Scientist: A tryptophan in a target loop lies among the residues this antibody Fv contacts. The target is a toxin co-regulated pilus biosynthesis protein Q C-terminal domain-containing protein from Gammaproteobacteria.

Its sequence is: MSLLPMADAVSDEKDVKVAKRIIAEKQLVGAANNTKWNELISEMRELPNPPCYRTKVVNGYISGWDSEWYYHLPFPLLNVEWIDIELTETVLTLVRKIGFEFETTKSTIRVWGYFPKCYESFGEEYT

The starting antibody is: VH: QVQLVQSGAEVKKPGASVKVSCKGSGYTFTLSAIHWVRQAPGQRLEWIGEINPVNGAAKYNQKFKGRVTLTVDISASTAYMELSSLRSEDTAVYYCAHTENGWNNALAIWGQGTLVTVSS VL: DVVMTQSPLSLPVTPGEPASISCRSSQSITISGVLTFLNWYLQKPGQSPQLLIYGASNRASGVPDRFSGSGSGTDFTLKISRVEAEDVGVYYCMQSLRSPYTFGQGTKVEIK

The two are predicted to dock like this:
């Protein structure tokens, strides 16, 4: 049992309102919910060497790569358009098991928070 | 052109605080993290932290534990670094820097630097 | 913290000759075998650092092609194929994978 608060439980109401406004303006539809995010976070924190990830926020901001799977996440998690995670067999199995909408590249797994999917011009091919 | 312009040099006594500003222009301020890096005389560069411009969340080098605060004012396109409980070893040039998406957290554009001198 | 170690710390060069700088990290800064978080900066006298190379081998915008980077894992190299007078300054490597991000000691390049 984790002593950490559930996703979005500690988020500033102002930040939640901003995220909801952007979601409405962009007509985004959820592909993941807080239950799935909480399961992912919990599993990643239990790994002896948590994988690296980066996040995209609905306003267009993309984080740097990190491996701290709680304190460095861009709460509230309803901000999260997608998370890119280091591709390993363990992570891939977990992402499938939780039931995320996801895609892979050569080196990463992209887990989608929203539809429609929006692709950046990084030169990577997604599957 | 992307540009970061910092506030001017500061002279402080031990125990005081300093707040350095970094104004960004030539890009959408909320799409790039601002990093802070310092360089003491004759020393290597030292990363202080970064701030997420979306919600103001910051990551800090634990070396500065509890003494540094990073903030942003989105409407002014300005980031701030405040360092408290100053010591003589905090004498350094303080830089802000901006990252580009997909550049693996590389610090693409740097401000001109702000000299902070801490002396009795 | 990931320790970054540069060699040499001082590098006098003759204009027109090649130069090579080594950087070693205390831990791997390459993930999935392909994503590398090693960056190179040049700090010219009296100036702010400027980015030369990101991701070990990618030149930043406006950087001349005489600069090249290579390496993965823990061992990295910056090469200047023919040093010019404007290349003097201190070169730093930086890892940007594991917080806190860390820099090497610097390599001072001087023209003889």
């Amino acid at each position: 049992m984790s002593l950490l608060p559930m996703a979005d439980a500690v988020s500033d109401e102002k930040d939640v309102k901003v995220a909801k406004r952007i979601i409405a303006e962009k007509q985004l539809v959820g592909a993941a919910n807080n239950t799935k995010w909480n399961e992912l976070i919990s599993e990643m924190r239990e790994l002896p060497n948590p994988p690296c990830y980066r996040t995209k926020v609905v306003n267009g901001y993309i984080s740097g790569w990190d491996s701290e799977w709680y304190y460095h996440l861009p709460f509230p998690l309803l901000n999260v358009e997608w998370i890119d995670i280091e591709l390993t067999e363990t992570v891939l199995t977990l992402v499938r098991k939780i039931g995320f909408e996801f895609e892979t590249t050569k080196s990463t797994i992209r887990v989608w928070g929203y539809f429609p999917k929006c692709y950046e011009s990084f030169g990577e091919e997604y599957t | 052109q992307v540009q970061l312009v910092q506030s001017g040099a500061e002279v402080k006594k031990p125990g005081a605080s300093v707040k350095v500003s970094c104004k960004g222009s030539g890009y959408t301020f909320t799409l790039s993290a601002i990093h802070w890096v310092r360089q003491a005389p004759g020393q290597r560069l030292e990363w202080i932290g970064e701030i997420n411009p979306v919600n103001g969340a910051a990551k800090y080098n634990q070396k500065f534990k509890g003494r540094v605060t990073l903030t942003v004012d989105i409407s002014a396109s300005t980031a701030y670094m405040e360092l408290s409980s100053l010591r003589s070893e905090d004498t350094a040039v303080y830089y802000c820097a901006h990252t580009e998406n997909g550049w693996n957290n590389a610090l693409a554009i740097w401000g001109q630097g702000t000299l902070v001198t801490v002396s009795s | 913290d990931v320790v970054m170690t540069q060699s040499p710390l001082s590098l006098p060069v003759t204009p027109g000759e090649p130069a090579s700088i080594s950087c070693r990290s205390s831990q791997s800064i390459t993930i999935s075998g392909v994503l590398t978080f090693l960056n190179w900066y040049l700090q010219k006298p009296g100036q702010s650092p400027q980015l030369l190379i990101y991701g070990a081998s990618n030149r930043a915008s406006g950087v001349p092609d005489r600069f090249s980077g290579s390496g993965s894992g823990t061992d990295f190299t910056l090469k200047i194929s023919r040093v010019e007078a404007e290349d003097v300054g201190v070169y730093y490597c930086m890892q940007s994978l594991r917080s806190p991000y860390t820099f090497g000691q610097g390599t001072k390049v001087e023209i003889k």

Colleague: Every structure and binding effect here is computed, not measured. Numbering runs sequentially along each chain. I call antibody residues heavy or light, and all others are the target's.

Scientist: The first trial changes heavy leucine 31 to threonine and light isoleucine 31 to tyrosine. The leucine rests on Gly60, the isoleucine on Cys52, Trp65 and Glu86. Should this be considered a gain-of-binding variant?

Colleague: No, it loses much of its predicted binding and has no reliable pose. Either replacement could be responsible.

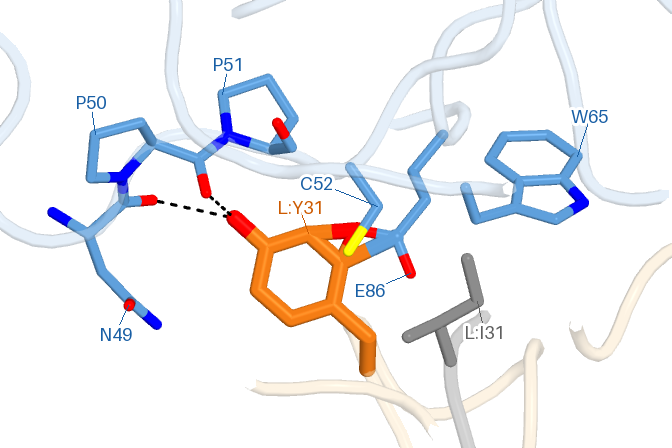
Light isoleucine 31 to tyrosine, with the old side chain gray, the new one orange, and target residues including Cys52, Trp65 and Glu86 blue. Throughout, dashed lines are the polar contacts of just the one model drawn; only those that persist from model to model count as bonds in the text.

Scientist: Any benefit from heavy threonine 30 to leucine with light tyrosine 101 to asparagine? The threonine grazes Asn59 and Tyr61, and the tyrosine grazes Trp65.

Colleague: None. The pair is a large predicted liability, with no convincing placement. Such faint contacts don't explain the loss.

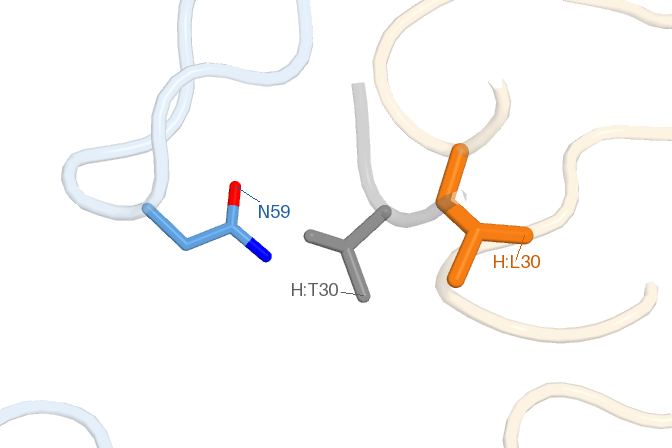
Heavy threonine 30 to leucine, near target Asn59.

Scientist: Take heavy valine 54 to glycine and light leucine 97 to phenylalanine. The valine lies against Val57 and Tyr61, while the leucine brushes Cys52 and Trp65. Is this worse than the parent sequence, our best so far?

Colleague: Yes, predicted binding is far worse, and the pose is uncertain. Glycine may give up useful hydrophobic contact, though phenylalanine could also fit poorly.

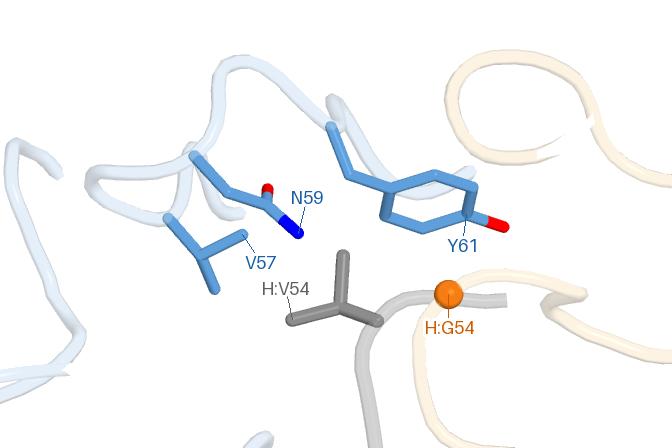
Heavy valine 54 to glycine, with target Val57, Asn59 and Tyr61.

Scientist: Heavy leucine 31 to threonine returns, now with heavy valine 54 to isoleucine. The originals cover Gly60, Val57 and Tyr61. Does this gain binding?

Colleague: No, modelled binding drops sharply, without a dependable pose. Both variants with this threonine fare badly, which casts suspicion on it without isolating it.

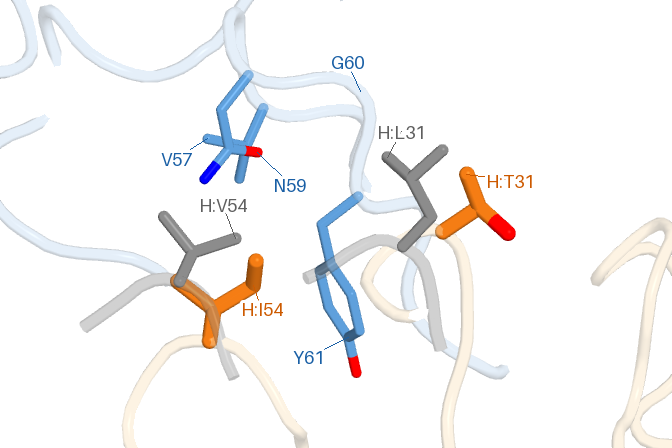
Heavy valine 54 to isoleucine and leucine 31 to threonine, with target Val57, Gly60 and Tyr61.

Scientist: Any benefit from heavy alanine 33 to methionine with light phenylalanine 37 to glutamate? The alanine just reaches Tyr61, and the phenylalanine sits against Trp65.

Colleague: None, it's a severe predicted liability, and no trustworthy pose emerges. Swapping a ring for a charge beside tryptophan is plausibly costly, but methionine may contribute.

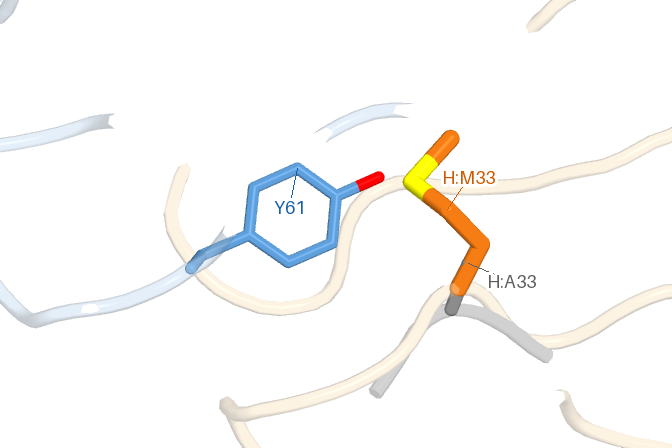
Heavy alanine 33 to methionine, overlaid on the parent pose near target Tyr61.

Scientist: Next come heavy asparagine 52 to valine and heavy valine 54 to tyrosine. Both originals contact Tyr61, and the valine also meets Val57. Is this variant worse than the parent sequence?

Colleague: No, it's predicted to bind far better, and it becomes the parent sequence. The pose shifts and heavy Pro53 leaves Tyr61, but both new residues keep their positions' partners. A nonpolar valine and a broad ring probably cover this hydrophobic patch better, though neither earns the credit alone.

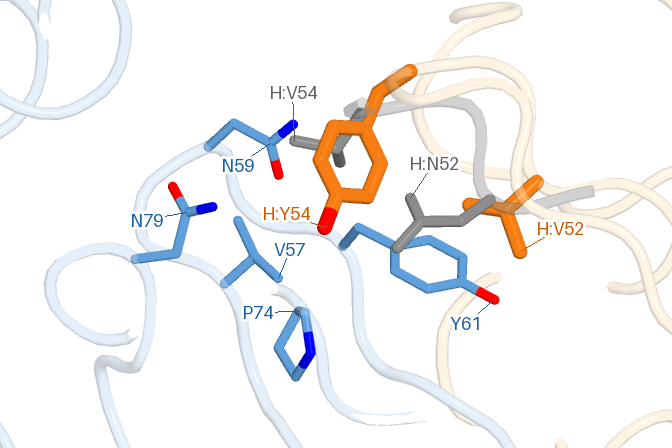
Heavy valine 54 to tyrosine and asparagine 52 to valine, with target Val57, Tyr61 and Pro74.

Scientist: Should light serine 32 to glycine with light phenylalanine 37 to arginine count as a gain? The serine now hydrogen-bonds to the backbones of Leu87 and Ser107, and the phenylalanine still meets Trp65.

Colleague: No, the computed loss is large. Glycine drops those bonds, and arginine keeps Trp65 but sits near Arg54, probably repelling it. Light Leu97 gains contact with Trp65, while light Ile31 loses Cys52 and light Val34 loses Ser107.

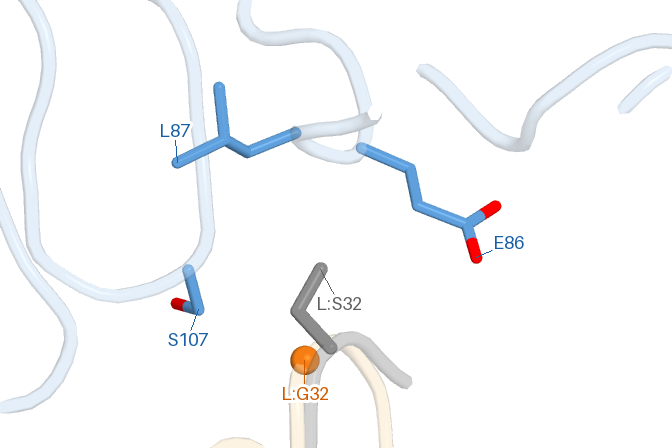
Light serine 32 to glycine, with target Glu86, Leu87 and Ser107.

Scientist: Any benefit from heavy tyrosine 54 to aspartate with light leucine 35 to aspartate? The tyrosine covers Val57 and Tyr61, the leucine Trp65 and Ser107.

Colleague: None. Predicted binding suffers greatly, and the placement is unresolved. Carboxylates are costly to bury, so they probably suit these largely nonpolar contacts poorly.

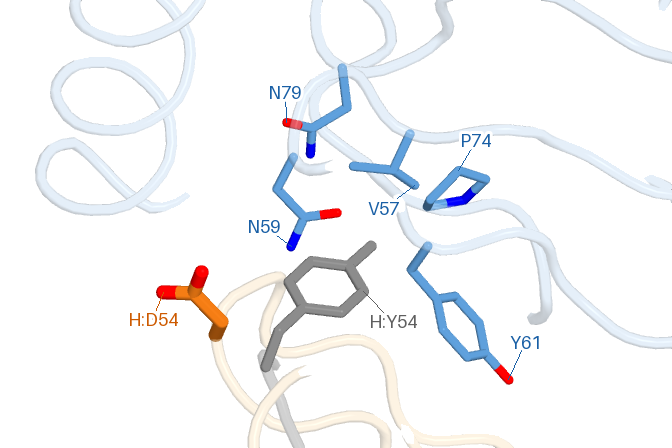
Heavy tyrosine 54 to aspartate, with target Val57, Tyr61 and Pro74.

Scientist: Consider heavy leucine 31 to tyrosine and heavy asparagine 101 to aspartate. The leucine touches Gly60 and Tyr61. The asparagine lies against Tyr61 and Ile62 and hydrogen-bonds to the Gly60 and Ile62 backbones. Is binding worse?

Colleague: Yes, far worse in the prediction, with no credible pose. Aspartate's side chain cannot donate a hydrogen bond as asparagine's can, and tyrosine may be too bulky.

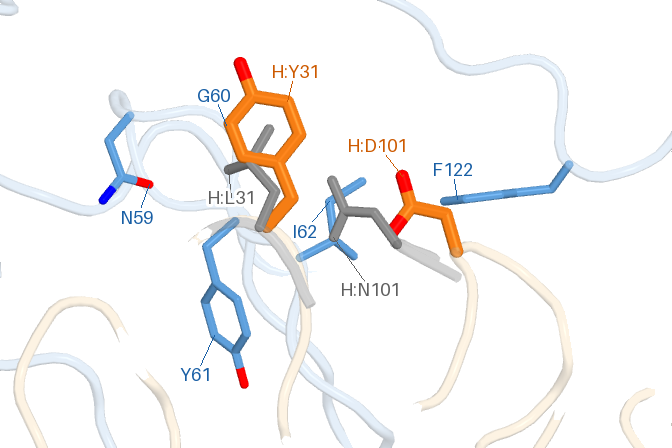
Heavy leucine 31 to tyrosine and asparagine 101 to aspartate, with target Gly60, Tyr61 and Ile62.

Scientist: Is heavy proline 53 to arginine with light serine 32 to asparagine a gain? The proline has no stable target contact, while the serine bonds to Leu87 and Ser107.

Colleague: No, expected binding falls steeply. Arginine finds no steady partner, and asparagine keeps only the Leu87 bond. Contact with Cys52 passes from light Ile31 to light Leu97, so a disturbed light-chain loop may be the cause.

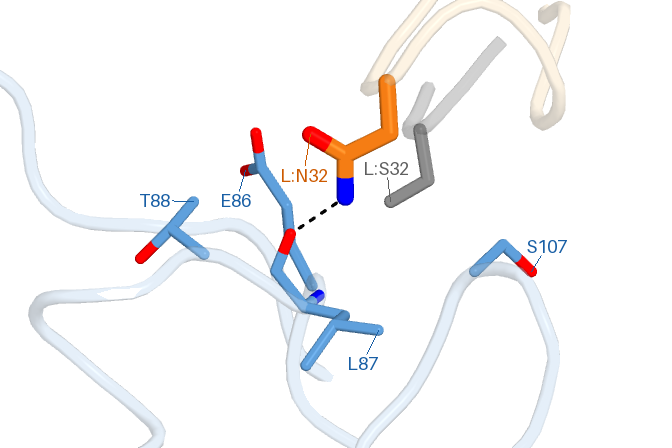
Light serine 32 to asparagine, with target Leu87 and Ser107.

Scientist: Any benefit from light isoleucine 31 to arginine with light serine 32 to threonine? The isoleucine rests on Cys52 and Trp65, and the serine has those same backbone bonds.

Colleague: Yes, a predicted benefit, and this becomes the parent sequence. In a shifted pose, arginine forms a salt bridge with Glu86, bonds to the Pro50 backbone and touches Cys52. Threonine hydrogen-bonds to Glu86 and meets Thr88. Heavy Asn101 gains Phe122, while light Val34 loses Ser107. Together the replacements seem to supply the charge and hydrogen-bond donors that suit Glu86.

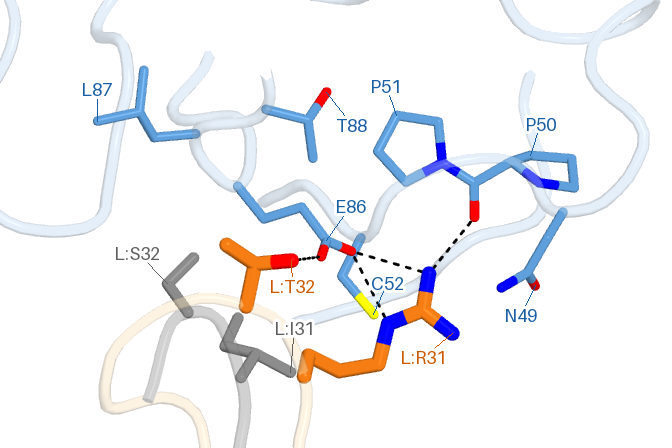
Light isoleucine 31 to arginine and serine 32 to threonine, with target Pro50, Cys52, Glu86 and Thr88.

Scientist: Now take heavy valine 52 to tyrosine and light arginine 31 to lysine. The valine contacts Tyr61, and the arginine holds Pro50, Cys52 and Glu86. Is this worse than the parent sequence?

Colleague: Yes, modelled binding is far worse, with no settled pose. Lysine keeps the charge but may not reproduce arginine's hydrogen bonds, or the new ring may crowd Tyr61.

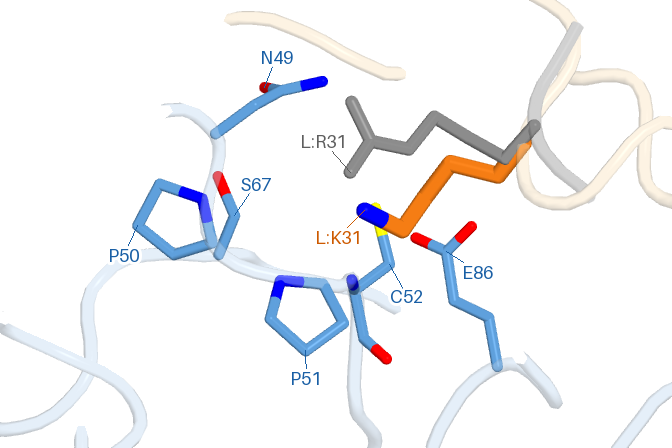
Light arginine 31 to lysine, overlaid on the parent pose with target Pro50, Cys52 and Glu86.

Scientist: Does heavy serine 32 to methionine with heavy glycine 102 to phenylalanine gain binding? The serine skims Tyr61, and the glycine skims Arg54 and Phe122.

Colleague: No, it loses predicted binding. Methionine only skims Tyr61 too, and phenylalanine finds no lasting contact. Heavy Trp103 gains a backbone hydrogen bond to Trp65, but heavy Asn101 loses Ile62, which may matter more.

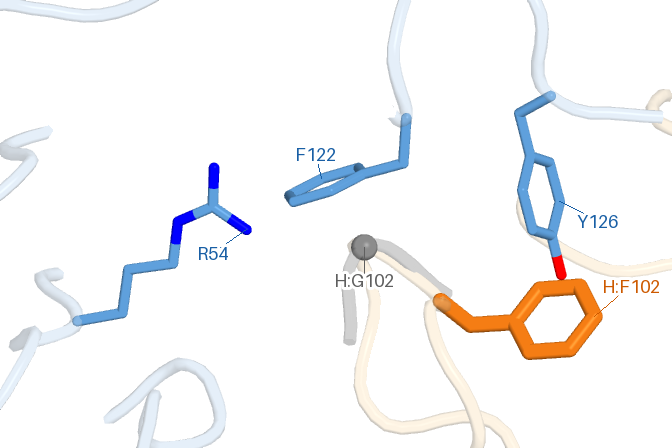
Heavy glycine 102 to phenylalanine, with target Arg54, Phe122 and Tyr126.

Scientist: Any benefit from heavy tyrosine 54 to arginine with heavy asparagine 101 to glycine? The tyrosine lies on Val57 and Tyr61, the asparagine on Ile62 and Phe122.

Colleague: None, it's a major predicted liability without a reliable pose. Packing may suffer at either patch, or both.

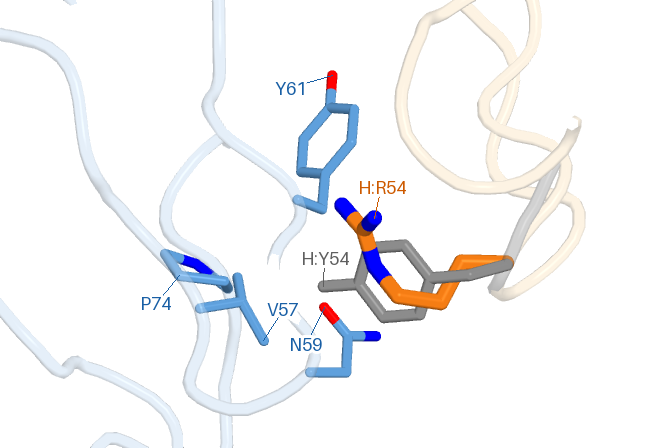
Heavy tyrosine 54 to arginine, overlaid on the parent pose with target Val57 and Tyr61.

Scientist: What about heavy serine 32 to lysine with heavy glycine 102 to tyrosine? Again the originals only brush Tyr61, Arg54 and Phe122. Is this worse?

Colleague: No, predicted binding is comparable, and the parent sequence stays. The tyrosine contacts Ile62 and Phe122, and its backbone bonds to Arg54. Heavy Asn101 loses Phe122, so the changes may cancel.

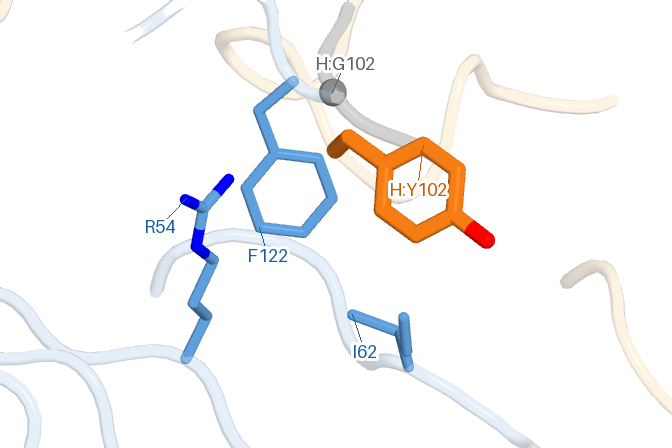
Heavy glycine 102 to tyrosine, with target Arg54, Ile62 and Phe122.

Scientist: Which variant ranks highest overall?

Colleague: The one carrying heavy Val52, heavy Tyr54, light Arg31 and light Thr32. Its predicted binding is far better than the start's, with moderate confidence in the interface.

Its sequence is: VH: QVQLVQSGAEVKKPGASVKVSCKGSGYTFTLSAIHWVRQAPGQRLEWIGEIVPYNGAAKYNQKFKGRVTLTVDISASTAYMELSSLRSEDTAVYYCAHTENGWNNALAIWGQGTLVTVSS VL: DVVMTQSPLSLPVTPGEPASISCRSSQSITRTGVLTFLNWYLQKPGQSPQLLIYGASNRASGVPDRFSGSGSGTDFTLKISRVEAEDVGVYYCMQSLRSPYTFGQGTKVEIK

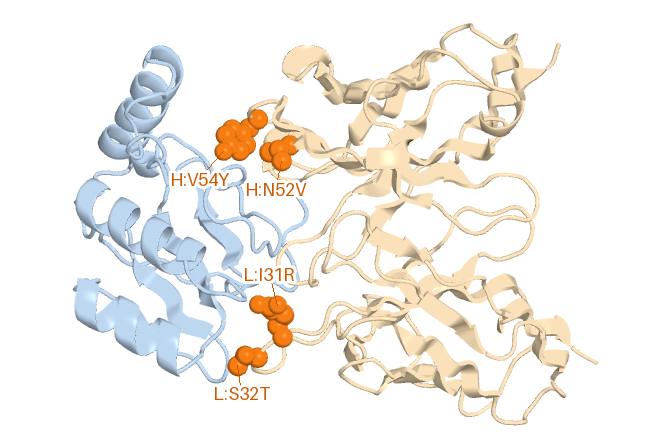
The whole final complex, target pale blue and antibody pale orange, with side chains that differ from the start as orange spheres.

Scientist: So what does this target want?

Colleague: The predictions favor compact, nonpolar heavy Val52 and aromatic heavy Tyr54 at the Val57 and Tyr61 patch, with heavy Leu31 alongside. They favor hydrophobic light Leu35 and light Phe37 against Trp65, and positive light Arg31 with hydrogen-bonding light Thr32 at Glu86. Neutral heavy Asn101 covers Ile62 and Phe122. Heavy Lys59 pairs with Asp66 and heavy Asn105 bonds to the Trp65 backbone, though neither is varied.

Because replacements come in pairs, advice on any one position is an inference. Still, the predictions disfavor charges on the hydrophobic patches, a positive residue near Arg54, and cutting contacting side chains back to glycine.